The target is the RNA polymerase sigma-70 factor from Bacteroides.

Target sequence: MNLRDNSIDLVSFNKLFTEYHERFVRFAYTYVDNYMEAEDIVMEAMTYYWENRTRLFGVNPPAYIFTTIKNKCLNYLRDRQYYQAVSEQLQEHAAWKLAIQISTLEACNPEELFSKEMKQLVEHALSKLPEKTRRVFIMRRFEEKSYREIASEMNMSVKGVEYHMNKATESLKKTLKDFLPLLIYLIYH

Starting binder sequence: PSMEERLEALRQADERHVANPTPETRQEVVDSFEAVLDGIAELFKEGATREELMKDAQEVVDILGVYISPGKAELVFEYLELYIFLL

All structures here are predicted, and each binding outcome is computed from the modelled interface rather than measured.

In which direction does mutating the binder's histidine 17 to leucine and lysine 72 to tryptophan push predicted binding?

Prediction: Downward. Leu17 rests on the target's Tyr188, as histidine does. Trp72 keeps lysine's contact with target Ile187 and adds Leu186, but loses a hydrogen bond to the backbone of His189. That loss may matter, although the two mutations cannot be judged separately. The starting binder remains the parent sequence, on which the next step builds.

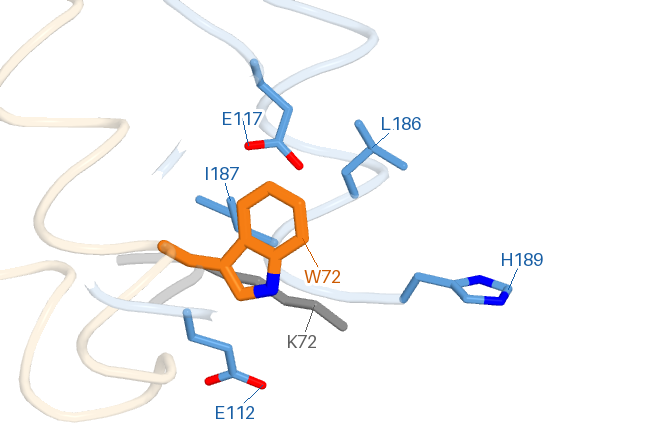
Lysine 72 to tryptophan near target Leu186, Ile187 and His189, with the old side chain gray, the new one orange and target residues blue. Here and below, any dashes link polar atoms that lie close in one sampled model; some don't hold up in repeat predictions, and the text doesn't count them.

Is proline 70 to tryptophan likely to harm modelled binding?

Prediction: Yes, likely very harmful. In the starting model, Pro70 of the binder's helix 4 lies against target Phe27, Tyr31, Thr104, Leu105 and Cys108. With tryptophan, the binder cannot be placed reliably, so there are no new contacts to interpret. The parent sequence keeps proline.

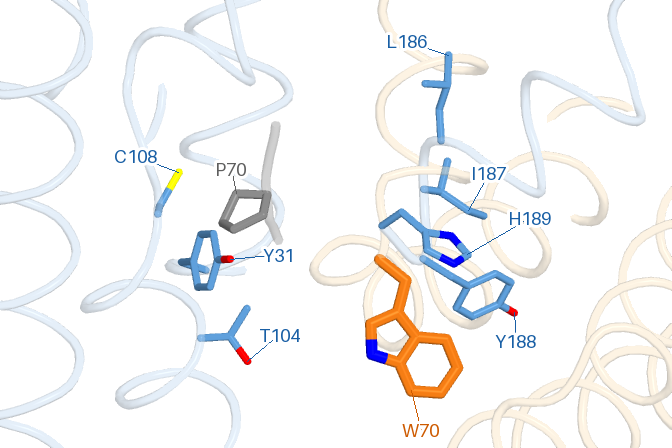
Proline 70 to tryptophan, overlaid on the parent's pose near target Tyr31, Thr104 and Cys108.

True or false: tyrosine 83 to tryptophan would boost the binder's predicted affinity.

Prediction: True, affinity goes up. Tyr83, on helix 4, touches target Leu176, while Trp83 also reaches Lys173 and Lys177. The larger ring probably covers more nonpolar surface, including the hydrocarbon stems of the lysines. Trp83 enters the parent sequence.

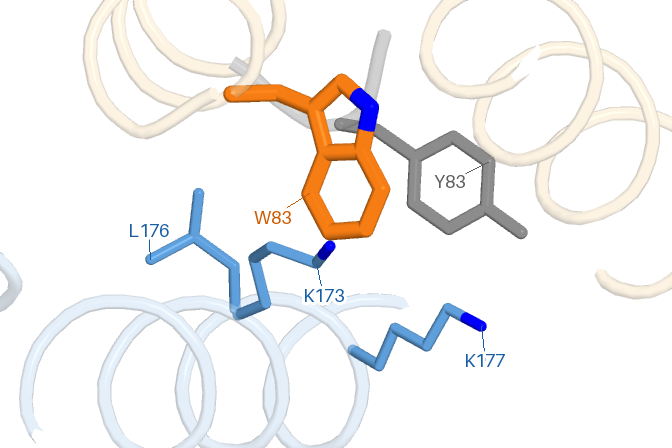
Tyrosine 83 to tryptophan beside target Lys173, Leu176 and Lys177.

Is the valine 18 to methionine variant expected to bind less well than the parent sequence?

Prediction: No, about as well. Val18, on helix 1, only grazes target Tyr188. The longer methionine settles against that ring and the binder shifts, but the added contact brings no clear benefit. Valine stays.

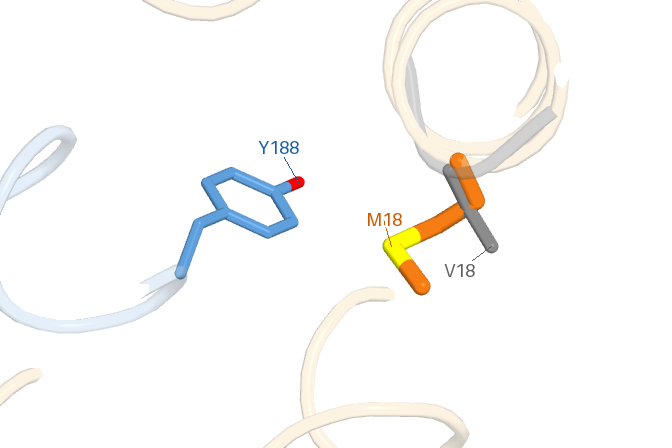
Valine 18 to methionine beside target Tyr188, with the parent overlaid on the new pose.

I would appreciate your view: do valine 29 to leucine and phenylalanine 77 to valine make the modelled binder stick better?

Prediction: No, binding stays roughly where it is. On helix 2, Leu29 meets the same target residues as valine, Ile184 and Tyr188, which may explain the even result. Binder position 77 has no consistent target contact in either this parent or the variant. Neither mutation is kept.

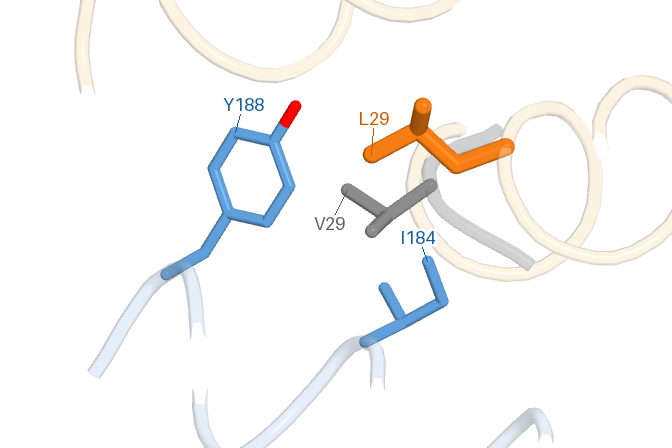
Valine 29 to leucine with target Ile184 and Tyr188.

In which direction does the binder mutation arginine 26 to leucine push predicted binding?

Prediction: Nowhere; it stays about level. This helix 2 arginine leans on target Ile184 and Tyr185, and leucine keeps both while adding Tyr188. The position seems to supply nonpolar packing, with little need for a positive charge. The parent sequence is unchanged.

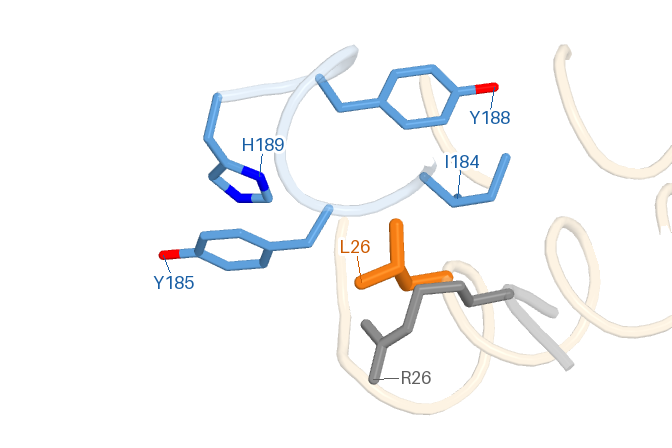
Arginine 26 to leucine near target Ile184, Tyr185 and Tyr188.

Is proline 70 to isoleucine likely to harm computed binding?

Prediction: Yes, likely severely. Pro70 has no persistent target contact in the current parent, yet isoleucine leaves the binder without a dependable placement. The contacts do not explain this. Since tryptophan fails too, proline's constrained backbone may help shape this end of helix 4. Proline is retained.

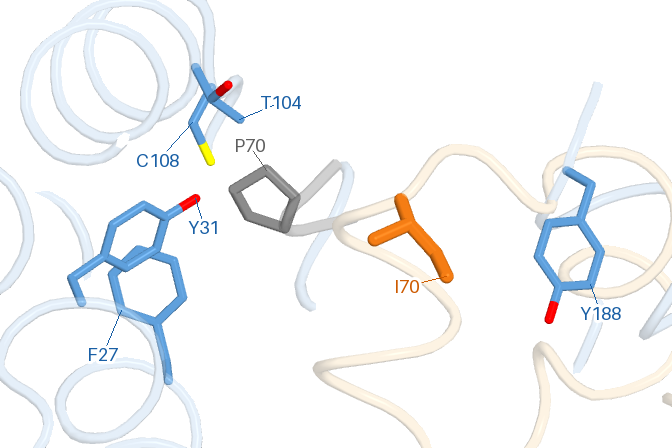
Proline 70 to isoleucine, overlaid on the parent's pose near target Phe27, Tyr31 and Thr104.

True or false: tyrosine 79 to alanine, with glutamate 81 to glutamine, would boost predicted affinity.

Prediction: False; affinity goes down sharply. From helix 4, Tyr79 nestles among target Met118, Leu176, Phe179, Leu180 and Leu183 and hydrogen-bonds to the Leu176 backbone. Alanine retains only Met118 and Leu180. The binder moves, and its Arg26 and Val29 lose contact with target Ile184. Position 81 has no regular partner before or after, so the missing ring is the likelier cause, though this step does not isolate it. Both mutations are dropped.

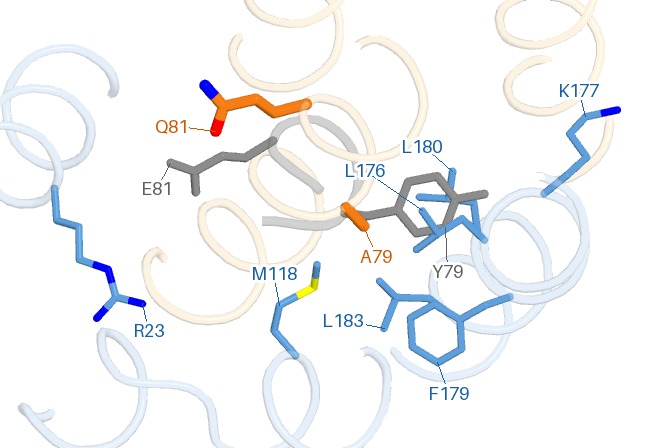
Tyrosine 79 to alanine and glutamate 81 to glutamine, with target Met118, Leu176, Phe179, Leu180 and Leu183.

Is the glutamate 34 to glutamine variant predicted to bind less well than the parent sequence?

Prediction: No, roughly as well. Glu34, on helix 2, lies along target Lys177 and forms a salt bridge with it. Neutral glutamine gives that up and touches target Leu180 instead. The bridge may contribute little, or the new packing may offset its loss. Glutamate stays.

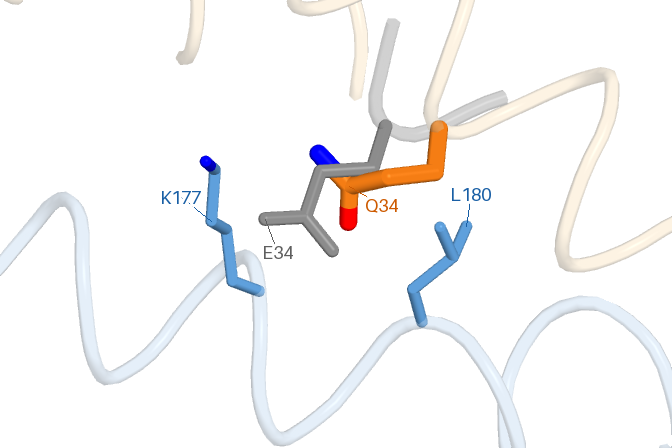
Glutamate 34 to glutamine beside target Lys177 and Leu180.

I am comparing designs: should I expect valine 18 to arginine, with glutamine 58 to glycine, to make the binder stick better?

Prediction: No, binding is about unchanged. Arg18 lies against target Tyr188, which valine only brushes, and the binder repositions. Position 58, on helix 3, makes no lasting target contact with either residue. As with methionine, extra reach from position 18 appears to add little. Neither mutation carries forward.

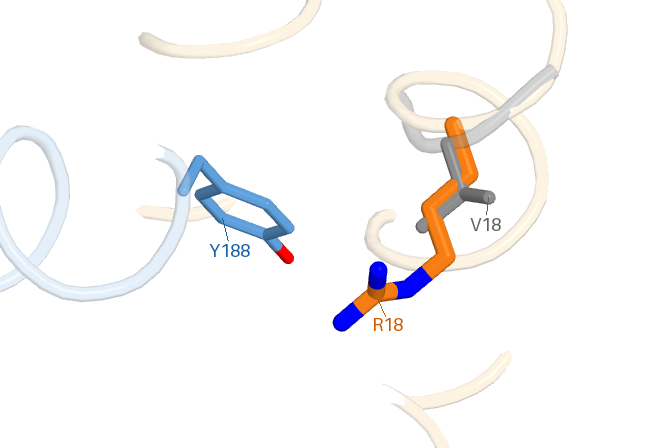
Valine 18 to arginine beside target Tyr188, with the parent overlaid on the new pose.

Which way does glutamate 34 to aspartate push predicted binding?

Prediction: Neither way; it stays roughly put. The shorter acid preserves both the packing and the salt bridge with target Lys177, which the binder's Leu37 now touches too. Either side-chain length seems able to deliver the charge. The parent sequence keeps Glu34.

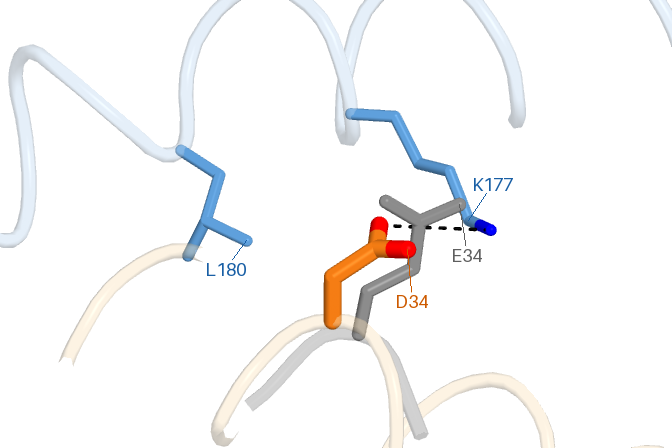
Glutamate 34 to aspartate with target Lys177 and Leu180.

Are glutamate 78 to glutamine and glutamate 81 to methionine likely to harm modelled binding?

Prediction: No, likely neutral. On helix 4, Gln78 keeps glutamate's contact with target Met118, adds packing against Phe114 and Ser115, and hydrogen-bonds to Ser115 and the backbones of Leu113 and Ser115. Met81 just skims target Phe114, whereas Glu81 has no consistent partner. The new hydrogen bonds may merely replace bonds to water. The pair is not kept.

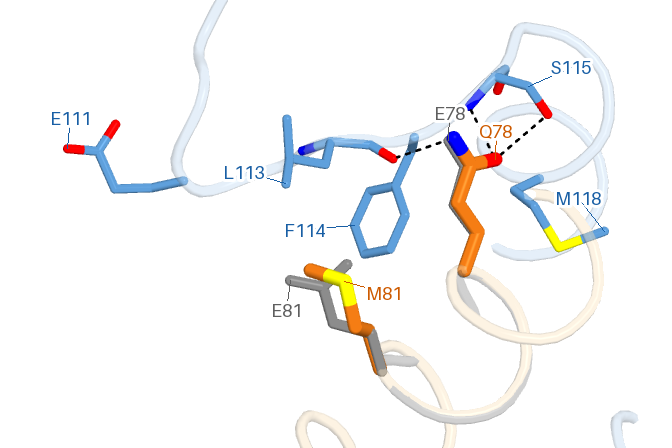
Glutamate 78 to glutamine and glutamate 81 to methionine near target Leu113, Phe114, Ser115 and Met118, with the parent overlaid on the new pose.

True or false: tyrosine 79 to tryptophan would raise computed affinity.

Prediction: True, affinity rises. Trp79 loses target Phe179 but keeps Met118, Leu176, Leu180, Leu183 and the hydrogen bond to the Leu176 backbone. Elsewhere, binder Glu81 gains a salt bridge to target Arg141, while binder Glu34 loses its bridge to Lys177. The indole plausibly suits this hydrophobic patch because, like tyrosine, it combines a broad ring with a hydrogen-bond donor, though the contacts do not single out the source of the gain. Trp79 joins the parent sequence.

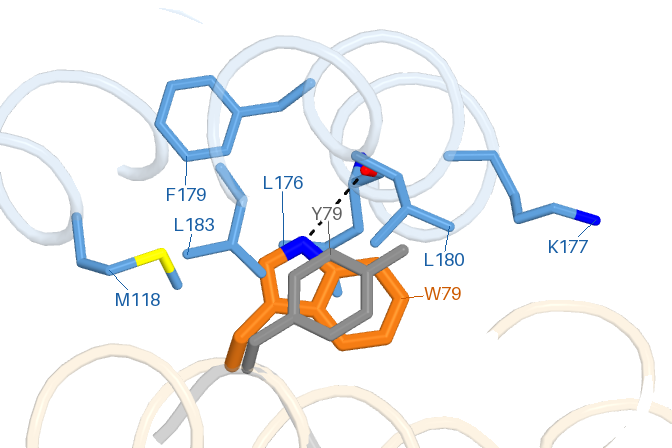
Tyrosine 79 to tryptophan among target Met118, Leu176, Leu180 and Leu183, with the parent overlaid on the new pose.

Is the tryptophan 79 to glutamine variant expected to bind less well than the parent sequence?

Prediction: Yes, far less well. Gln79 touches only target Leu180, losing Met118, Leu176, Leu183 and the backbone hydrogen bond. Glutamine can donate hydrogen bonds, but is probably too small and polar to fill this site. The parent sequence stands.

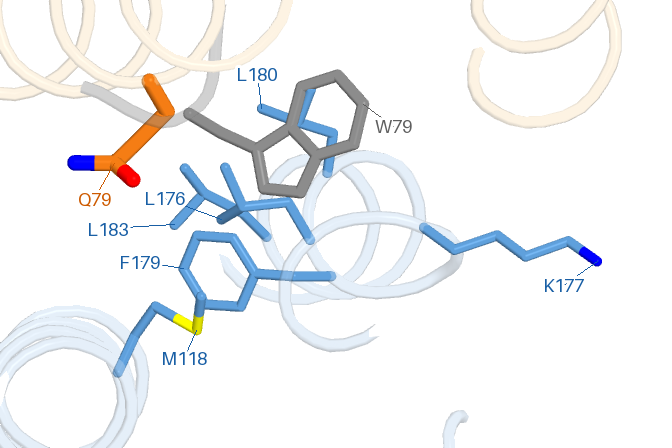
Tryptophan 79 to glutamine among target Met118, Leu176, Leu180 and Leu183.

I would value your opinion: do tryptophan 79 to tyrosine and leucine 86 to isoleucine make the modelled binder stick better?

Prediction: Yes, they improve binding. The binder shifts, and Tyr79 keeps tryptophan's contacts while adding target Leu121 and Phe179. Binder Glu34 regains its salt bridge to Lys177, and Glu81 loses its bridge to Arg141. At the end of helix 4, Ile86 touches target Phe137, Leu172 and Lys173, as leucine does, but trades packing against Thr169 for a backbone hydrogen bond. With Leu86 present, tyrosine ranks below tryptophan at 79, so the gain appears to depend on Ile86, whose branching may seat the helix differently. Both mutations are kept.

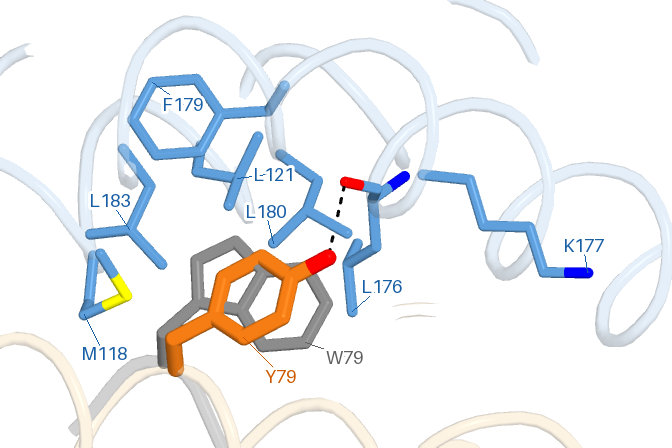
Tryptophan 79 to tyrosine among target Met118, Leu121, Leu176 and Phe179, with the parent overlaid on the new pose.

The best design overall differs from the start by tyrosine 83 to tryptophan and leucine 86 to isoleucine. It is predicted to bind far better, and its interface is modelled with confidence.

Final binder sequence: PSMEERLEALRQADERHVANPTPETRQEVVDSFEAVLDGIAELFKEGATREELMKDAQEVVDILGVYISPGKAELVFEYLELWIFIL

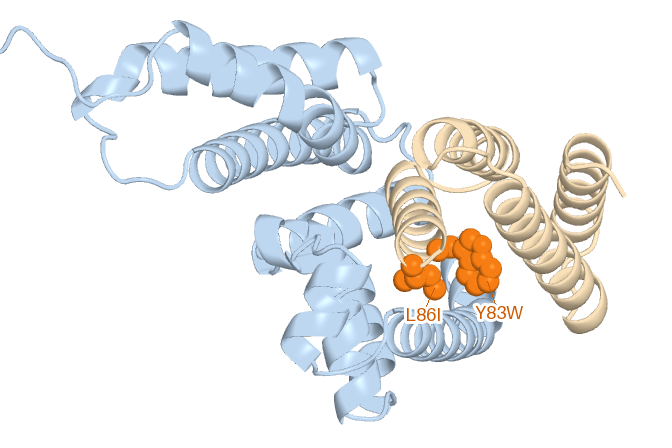
The final complex, with the target pale blue, the binder pale orange and the mutated Trp83 and Ile86 side chains as orange spheres.

What do the predictions favor in a binder for this target?

They favor large nonpolar side chains along helix 4. Position 79 does best with tyrosine or tryptophan, covering the target patch around Met118, Leu180 and Leu183 while hydrogen-bonding to the Leu176 backbone. Position 83 favors tryptophan across target Lys173, Leu176 and Lys177. Alongside Tyr79, position 86 favors isoleucine against target Phe137 and Leu172.

Helix 2 appears more tolerant. Its Val29, Val30 and Phe33 cover the target around Leu180 and Ile184, and its Glu34 and Asp38 pair with target Lys177, although the charge at 34 is dispensable. Extra contacts from binder positions 18, 26 and 78 bring no clear predicted gain. The predictions argue against replacing Pro70, combining Leu17 with Trp72, or putting a small or polar nonaromatic side chain at 79.